# Nanobody variants against an Amycolatopsis CdiI immunity protein

Target, a CdiI immunity protein domain-containing protein from Amycolatopsis: MTEFERYLRRAAEYHDDHPDQREGQAAFNQLKRERPDLAAEIRGTDLDPFDDSERLPAFLDHLATRMTRTVHLHPGKATA

Starting nanobody (each chain is numbered sequentially): QVQLQESGGGLVQPGGSLRLSCAASGRISEPHFNSWFRQAPGKEREFVAVAYSDFGIAFYADSVQGRFTVSRDDAKNTVYLQMNSLKPEDTAVYYCAIPQPQTGSIPPAYWGQGTQVTVSS

This is the structural model for those sequences.
């Protein structure tokens, strides 16, 4: 799976754990945990969904272009 | 050129189910993202779901998690929102949307016209 696919799954789990956060806030906070470099680039720009969840589709589209590396779900299931 | 058409809305009792459809005409770029928003009277439009089309990986609003599911029929170029255990607070106009390729548009560049869902006794 790609880094983005793993991020998207984890963002959903993060939001389940933080139900008081808006969806854009949770997605941004999960990005900050996984890729603080990308979070710093996006913060305060028109892609920043933190205060506006309508930005989520554009934000996620952008991340899909940046988080393209192959990753795995578990250490015990080796992938490339 | 992508055009989106929602259908499948209607009146349903609390606890009922509906399946909304979003038919796309034209080419959808990679990666394939399909999103749903809704707007209740007097409220701001809110995020419902976004899916990464071919894998069933999706991000849902907390208010719908576990009740709504996004799916896709690749042969028909159509995305579905399955809505189960519907509540009166789900009453809204539902929109499907996809981002414009390579622009990261805000809001998403392609929107449907919306379909009304009403949950009432």
């Amino acid at each position: 799976m790609t880094e983005f696919e793993r991020y998207l799954r984890r963002a959903a789990e993060y939001h389940d754990d933080h139900p008081d956060q808006r969806e854009g806030q949770a997605a941004f906070n999960q990005l900050k945990r996984e890729r603080p470099d990308l979070a710093a680039e996006i913060r305060g720009t028109d892609l920043d969904p933190f205060d506006d969840s309508e930005r989520l589709p554009a934000f996620l589209d952008h991340l899909a272009t940046r988080m393209t590396r192959t990753v795995h779900l578990h250490p015990g299931k080796a992938t490339a | 050129q992508v055009q989106l058409q929602e259908s499948g809305g209607g009146l349903v009792q609390p606890g009922g189910s509906l399946r909304l459809s979003c038919a796309a005409s034209g080419r959808i770029s990679e990666p394939h993202f399909n999103s749903w928003f809704r707007q209740a009277p007097g409220k701001e439009r809110e995020f419902v779901a976004v899916a990464y089309s071919d894998f069933g990986i999706a991000f849902y609003a907390d208010s719908v998690q576990g009740r709504f599911t996004v799916s896709r029929d690749d042969a028909k170029n159509t995305v579905y929102l399955q809505m189960n255990s519907l509540k009166p607070e789900d009453t809204a106009v539902y929109y499907c949307a996809i981002p414009q390729p390579q622009t990261g548009s805000i809001p998403p560049a392609y929107w449907g016209q919306g379909t009304q869902v009403t949950v009432s006794s």

All structures and effects described here come from computer models, and none has been checked by experiment.

## CDR2 and the target's N-terminal helix

The first variant combines Y52E and I57V, and predicted affinity decreases. Both mutations lie in CDR2, where an aromatic ring becomes an acid and an isoleucine loses a carbon. Neither this variant nor the starting nanobody can be placed reliably on the target, so there are no contacts to explain the difference. The starting sequence remains the working design.

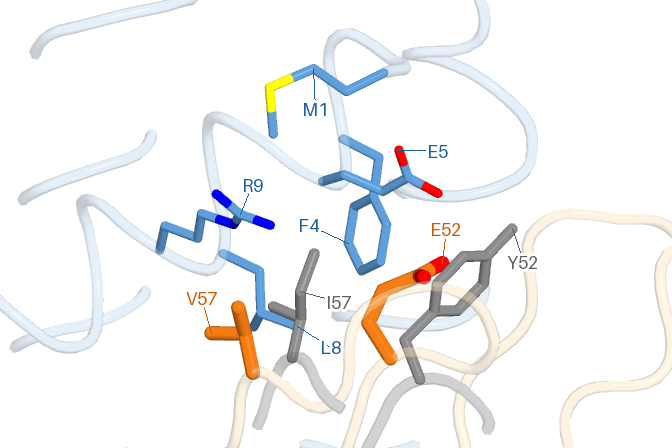
Y52E and I57V near target Phe4, Glu5, Leu8 and Arg9, with old side chains in gray, new ones in orange and target residues in blue. Here and below, any dashes link polar atoms that lie close in one sampled model; some don't hold up in repeat predictions, and the text doesn't count them.

With D54N, F55V and I57V together, predicted affinity increases, and a defined binding mode appears. The binder's Asn54 hydrogen-bonds to target Glu5. Its Val55 rests against target Glu5 and Leu8, and its Val57 against target Leu8, Arg9 and Ala12. A neutral amide probably suits Glu5 better than another acid does, and compact valines may fit well against the helix, though the individual contributions cannot be separated. All three mutations enter the working design.

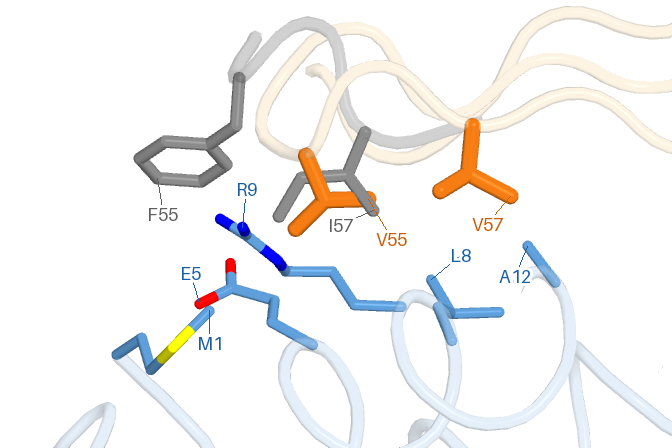
I57V and F55V beside target Glu5, Leu8, Arg9 and Ala12.

Y52S and V57I, combined with I106S in CDR3, decrease predicted affinity. In the working design, Tyr52 lies against a hydrophobic patch made of target Phe4, Leu8 and Leu60, whereas serine only grazes Leu8. Ile57 contacts target Glu5 in place of Ala12, and position 106 trades a faint contact with target Ala58 for one with Asp46. The binder's framework also rearranges: Arg45 gains a salt bridge to target Glu54, while Phe47 loses its hold on that residue. Uncovering the hydrophobic patch is a plausible cost, and the variant is dropped.

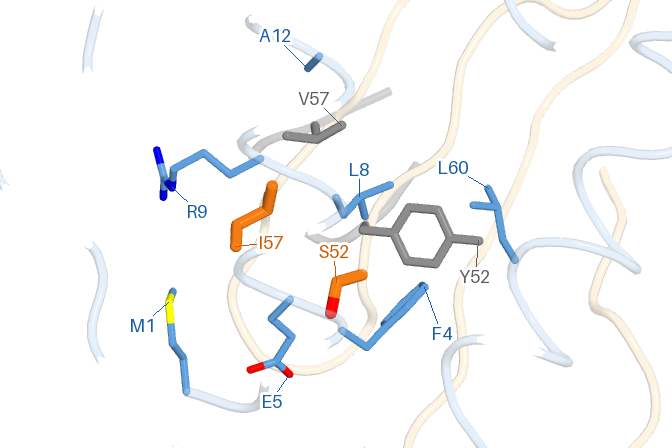
V57I and Y52S with target Phe4, Glu5, Leu8, Arg9, Ala12 and Leu60.

The next variant carries F33L, F59Y and S105R, one in each CDR. Predicted affinity decreases sharply, and the binding mode becomes uncertain. In the working design, Phe33 touches target Phe4 and Ala64, Phe59 sits among target Leu8, Ala11, Glu23 and Leu60, and Ser105 has no lasting contact. A smaller side chain at 33 or a hydroxyl in the largely nonpolar surroundings of 59 could be responsible, and the arginine cannot be excluded. None is kept.

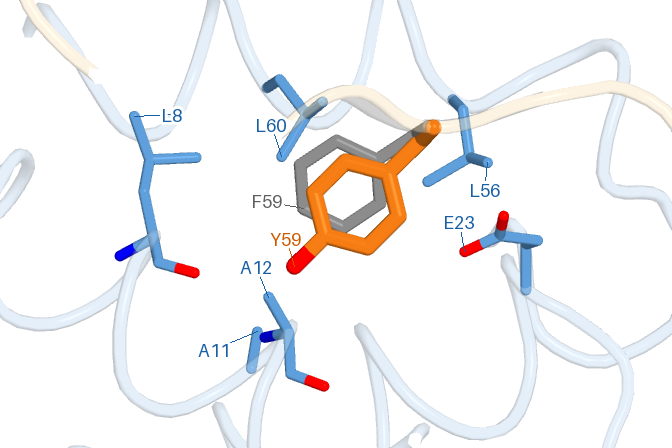
F59Y, overlaid on the earlier design's pose, among target Leu8, Ala11, Glu23 and Leu60.

Y52V alone causes a large decrease in predicted affinity. The model no longer settles on a placement for the nanobody. Valine is hydrophobic, but it is short and branched, and probably cannot span target Phe4, Leu8 and Leu60 as the ring does. Size cannot be the whole explanation, since the variant containing Ser52 retained a pose. Tyr52 stays.

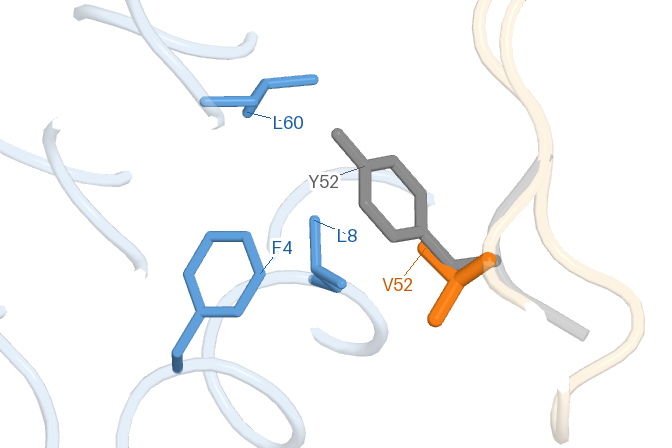
Y52V, overlaid on the earlier design's pose, facing target Phe4, Leu8 and Leu60.

When V57M is paired with I106W, predicted affinity decreases steeply. The binder's Val57 had fitted against target Leu8, Arg9 and Ala12, while its Ile106 only brushed target Ala58. Both replacements are larger, so crowding is possible at either site, but the variant has no dependable structure in which to check. Both are discarded.

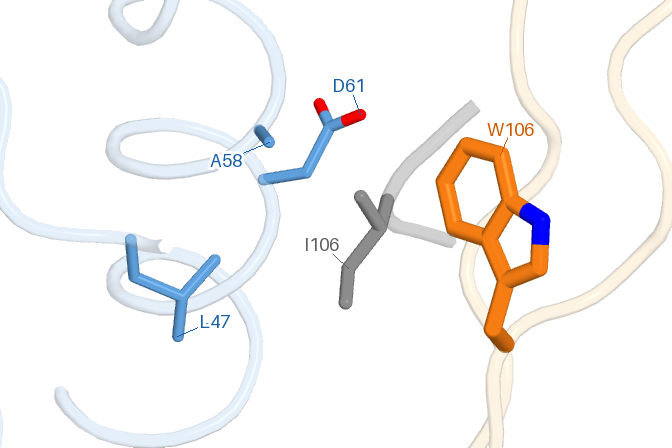
I106W, overlaid on the earlier design's pose, near target Leu47, Ala58 and Asp61.

Y52L also decreases predicted affinity by a wide margin, leaving the complex poorly defined. Leucine reaches farther than valine and is chemically compatible with target Phe4, Leu8 and Leu60. The result suggests that hydrophobicity alone does not reproduce what the broad, flat tyrosine provides, and the working design is unchanged.

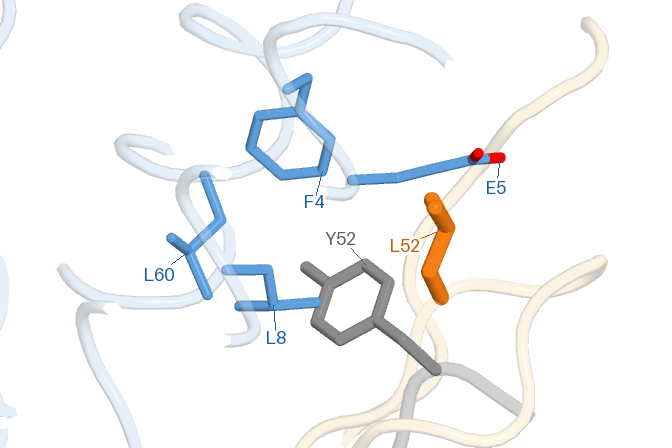
Y52L beside target Phe4, Glu5, Leu8 and Leu60.

## CDR3 near target Ala58 and Thr65

For P101S with I106V, predicted affinity decreases. The binder's Pro101 lightly touched target Thr65, and serine brushes both Asp61 and Thr65. Val106 makes firmer contact with target Ala58 than isoleucine did. Elsewhere, however, the backbone hydrogen bond between binder Phe47 and target Glu54 disappears. That loss, or extra loop flexibility without the proline, may outweigh the local gain. Neither mutation is retained.

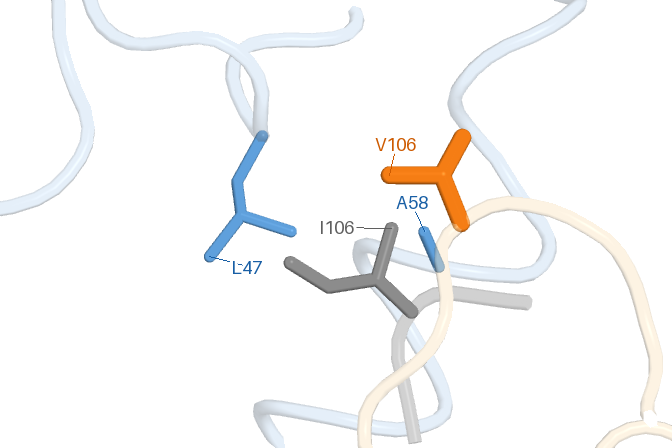
I106V next to target Leu47 and Ala58.

## CDR2 around target Leu8

Y52M plus V55D gives a large decrease in predicted affinity, with no trustworthy binding mode. Methionine replaces the rigid ring over target Phe4, Leu8 and Leu60 with a flexible chain. Aspartate puts a negative charge where the binder's Val55 lay against target Glu5 and Leu8. Either could be harmful, and the pair is set aside.

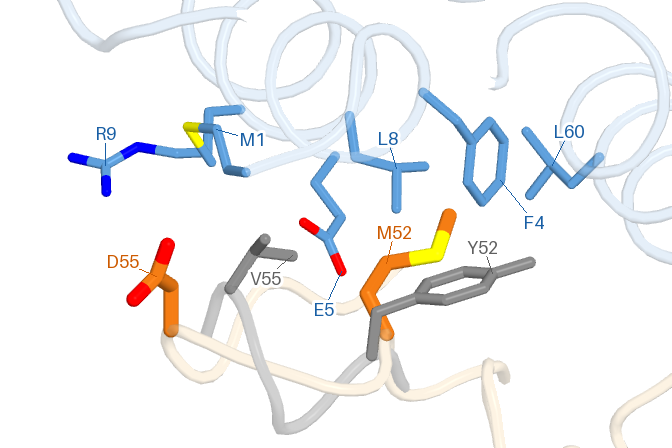
Y52M and V55D, overlaid on the earlier design's pose, with target Phe4, Glu5, Leu8 and Leu60.

Combining Y52R with F59L decreases predicted affinity drastically. The binder's Tyr52 and Phe59 both contacted target Leu8 and Leu60, and this variant removes both rings while bringing a charge to that nonpolar surface. The pose becomes unreliable, and the cost cannot be divided between the mutations. The working design keeps both aromatics.

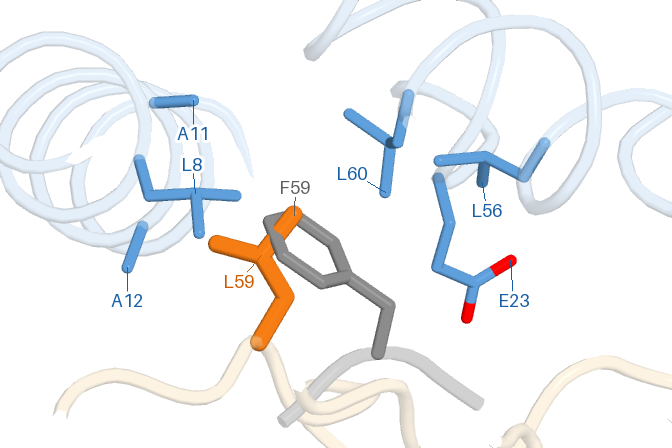
F59L among target Leu8, Ala11, Glu23, Leu56 and Leu60.

With V57E on its own, predicted affinity decreases sharply. Target Arg9 might seem to offer the glutamate a salt bridge, but the binder's valine also touched target Leu8 and Ala12, and the variant finds no consistent placement. The likely lesson is that a nearby opposite charge does not pay for putting a carboxylate against nonpolar side chains. Val57 remains.

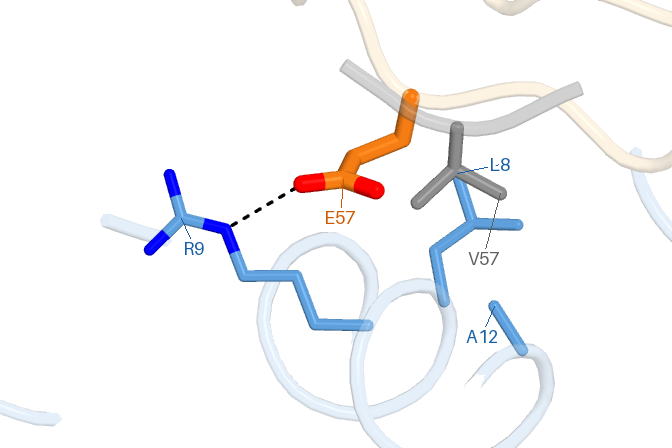
V57E near target Leu8, Arg9 and Ala12.

## CDR1

P31F produces a large increase in predicted affinity. Neither proline nor phenylalanine at this binder position makes a steady contact with the target, so direct contacts do not explain the gain. The whole pose shifts, perhaps because replacing the proline changes the shape of CDR1. In the framework, binder Tyr60 now touches target Glu23. Binder Asp62 hydrogen-bonds to the backbone of target Ser53, although it also comes close to the like charge of target Asp52. Phe31 joins the working design.

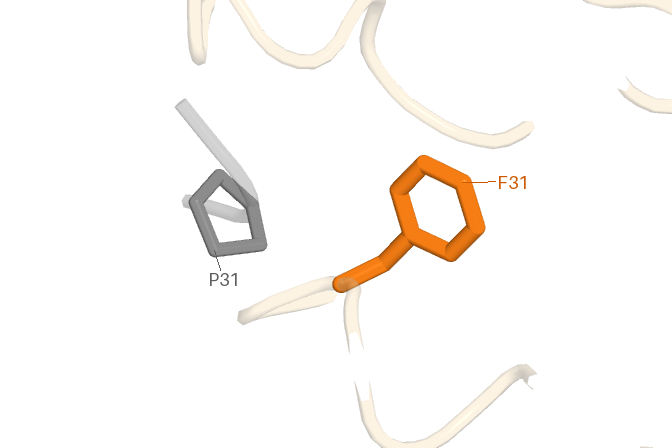
P31F, with no target residue close enough to be drawn.

## CDR2 at target Phe4 and Glu5

Y52F together with N54S decreases predicted affinity greatly, and the placement is again uncertain. The changes look conservative: phenylalanine keeps the ring that faces target Phe4, Leu8 and Leu60, and serine is still polar. Serine may be too short to replace the hydrogen bond from binder Asn54 to target Glu5, or the tyrosine hydroxyl may matter in a way the contacts do not reveal. Neither is adopted.

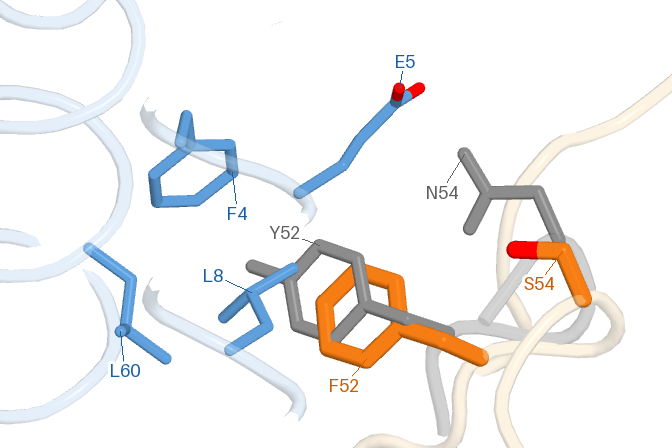
Y52F and N54S, overlaid on the earlier design's pose, with target Phe4, Glu5, Leu8 and Leu60.

Y52E, now tested alone, brings a steep decrease in predicted affinity. The working design's tyrosine still covers target Phe4, Leu8 and Leu60, and with glutamate no clear complex forms. Shedding water from a charged group is costly, and these residues offer it no polar partner, which probably adds to the loss of the ring. The mutation is rejected.

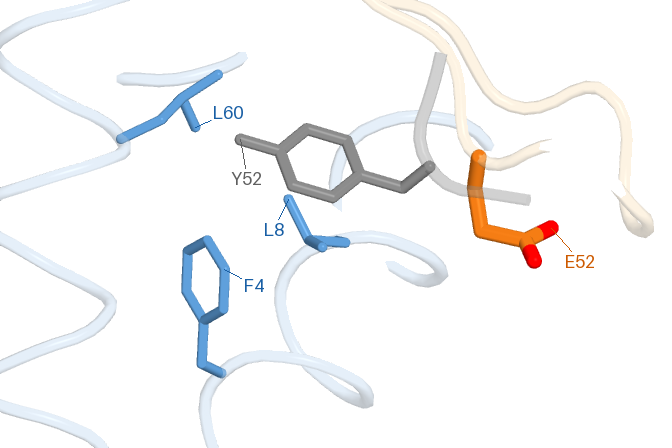
Y52E, overlaid on the earlier design's pose, facing target Phe4, Leu8 and Leu60.

Predicted affinity decreases heavily with V55D alone. In the shifted pose, the binder's Val55 lies against target Glu5, Leu8 and Arg9. Aspartate would give up the nonpolar contact and could be repelled by Glu5, and Arg9 apparently does not compensate. The variant lacks a reliable pose, so Val55 is kept.

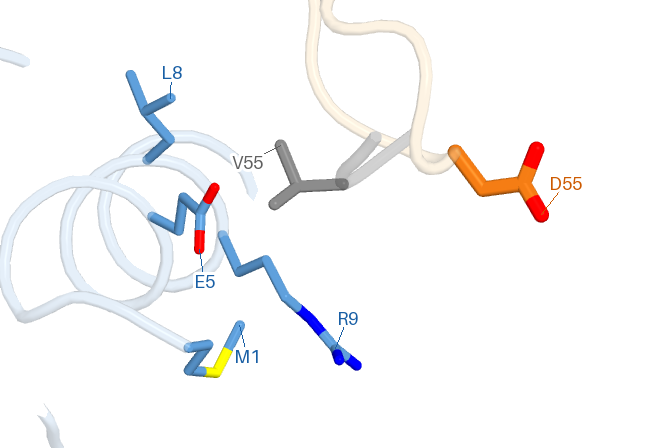
V55D, overlaid on the earlier design's pose, near target Glu5, Leu8 and Arg9.

## CDR2 and CDR3 around target Leu60 and Asp61

A variant with Y52V and I106P shows a large decrease in predicted affinity and no settled binding mode. Valine at 52 was already damaging by itself, presumably through poorer coverage of target Phe4, Leu8 and Leu60. The binder's Ile106 now lies against target Pro57 and Asp61 and forms a backbone hydrogen bond to Asp61. Proline has no backbone NH to donate and could add to the damage, but its share is unknown. Both are left out.

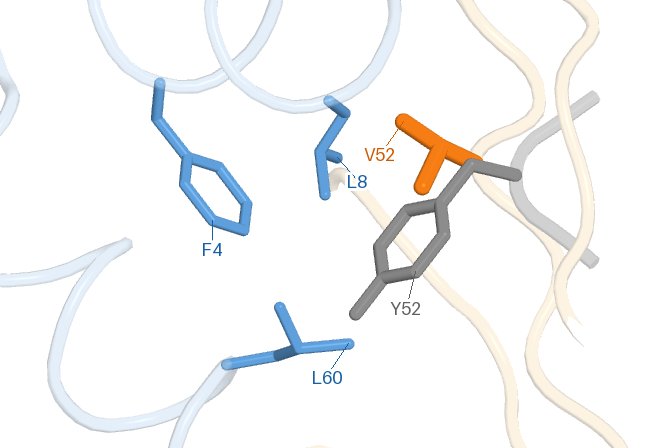
Y52V beside target Phe4, Leu8 and Leu60.

P99R and T103S, both in CDR3, increase predicted affinity. Pro99 had no steady contact, whereas the binder's Arg99 forms a salt bridge with target Asp61. Position 103 makes no lasting contact before or after. Binder Tyr60 gains a backbone hydrogen bond to target Glu23, and binder Ile106 reaches target Thr65. Binder Asp62 moves away from target Asp52, at the price of its bond to the target Ser53 backbone, and binder Gln65 loses a bond to the target Glu23 backbone. The salt bridge is an appealing explanation, though no variant isolates it. Both mutations are carried forward.

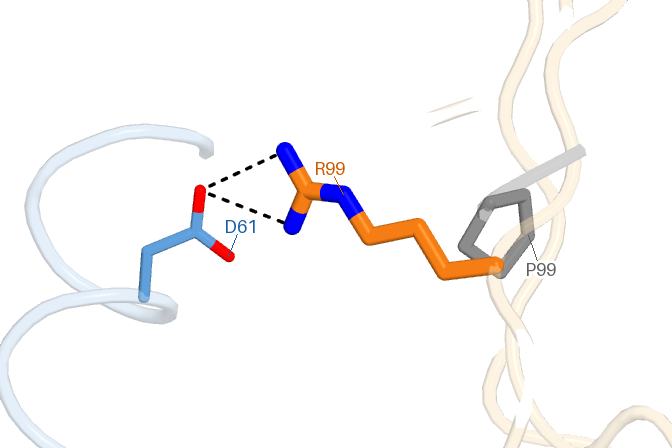
P99R with target Asp61.

With Y52D and V57Y, predicted affinity decreases sharply and the pose is lost. Aspartate brings a short, charged side chain to target Phe4, Leu8 and Leu60. Tyrosine adds considerable bulk where the binder's Val57 fitted against target Leu8 and Ala12. Both seem poor matches, and the working design stays as it is.

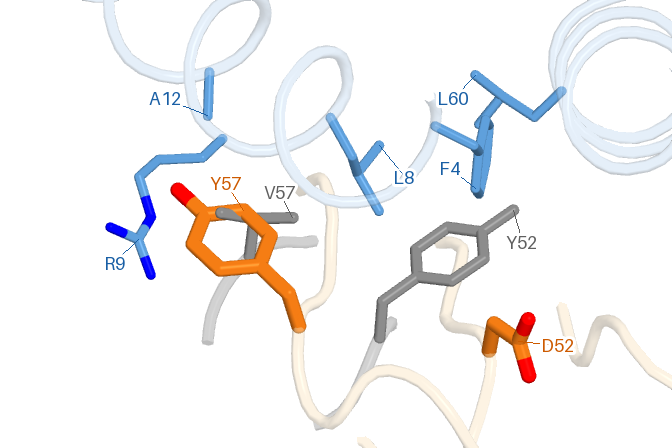
V57Y and Y52D with target Phe4, Leu8, Arg9, Ala12 and Leu60.

R99I, G104L and S105N together cause a large decrease in predicted affinity. The binder's Ile99 makes no steady contact, so the salt bridge to target Asp61 is gone. Its residues 104 and 105 previously skimmed the target around Thr65, and now Leu104 presses against target Asp61 while Asn105 forms a backbone hydrogen bond to it. Binder Ile106 loses its contacts with target Asp61 and Thr65. The new contacts seem a poor exchange for the charge pair and the isoleucine packing, and the variant is not kept.

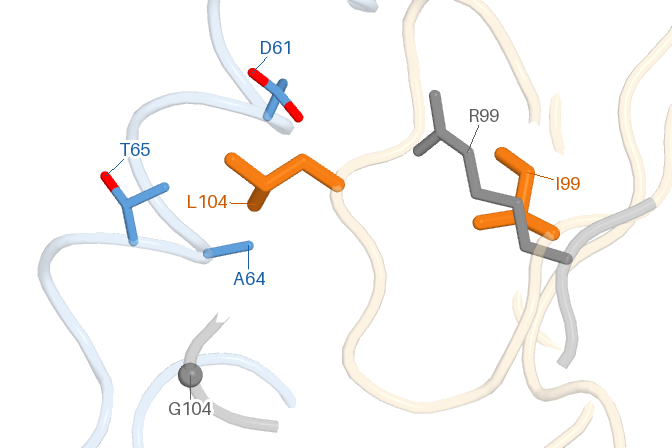
G104L and R99I, with the old binder overlaid on the new pose, near target Asp61, Ala64 and Thr65.

## The complex as a whole

The best design carries P31F, D54N, F55V, I57V, P99R and T103S. Its predicted affinity is far higher than that of the starting nanobody, and its interface is modelled with confidence.

Final sequence: QVQLQESGGGLVQPGGSLRLSCAASGRISEFHFNSWFRQAPGKEREFVAVAYSNVGVAFYADSVQGRFTVSRDDAKNTVYLQMNSLKPEDTAVYYCAIRQPQSGSIPPAYWGQGTQVTVSS

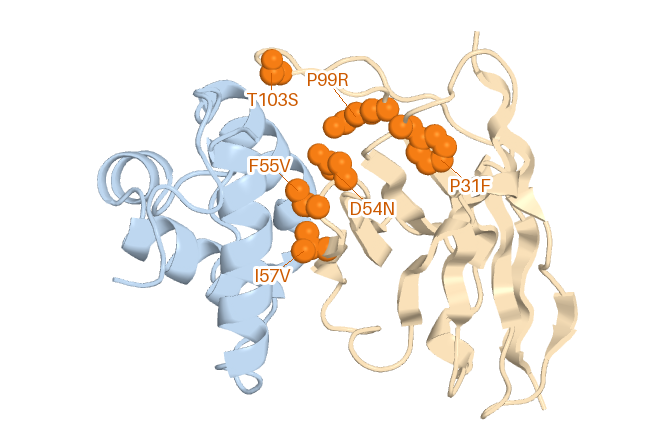
The whole final complex, with the target in pale blue, the binder in pale orange and side chains that differ from the start as orange spheres.

The predictions favor a binder that covers the hydrophobic surface around target Leu8 and Leu60. CDR2 does this with Tyr52 and Phe59, flanked by the compact Val55 and Val57 along the N-terminal helix. Every variant that replaces Tyr52 fares worse, including the single changes to valine, leucine and glutamate. The case for Phe59 rests on its contacts and on combined mutations.

Around that core, the models favor polar groups matched to the target's acids: a neutral hydrogen-bonding residue at binder position 54 for Glu5, and arginine at 99 for Asp61, with Ile106 lying against target Asp61 and Thr65. The framework contributes too, with Phe47 on target Glu54, Leu56 and Pro57, Tyr60 and Gln65 at target Glu23, and Asp62 at target Arg22 and Ser53. Phenylalanine is preferred to proline at binder position 31, apparently through an indirect effect on the pose.

The predictions argue most clearly against acids at binder positions 52, 55 and 57, even with target Arg9 nearby, and against aliphatic substitutes for Tyr52. More tentatively, they disfavor larger side chains at 57 and CDR3 changes that give up the salt bridge to target Asp61.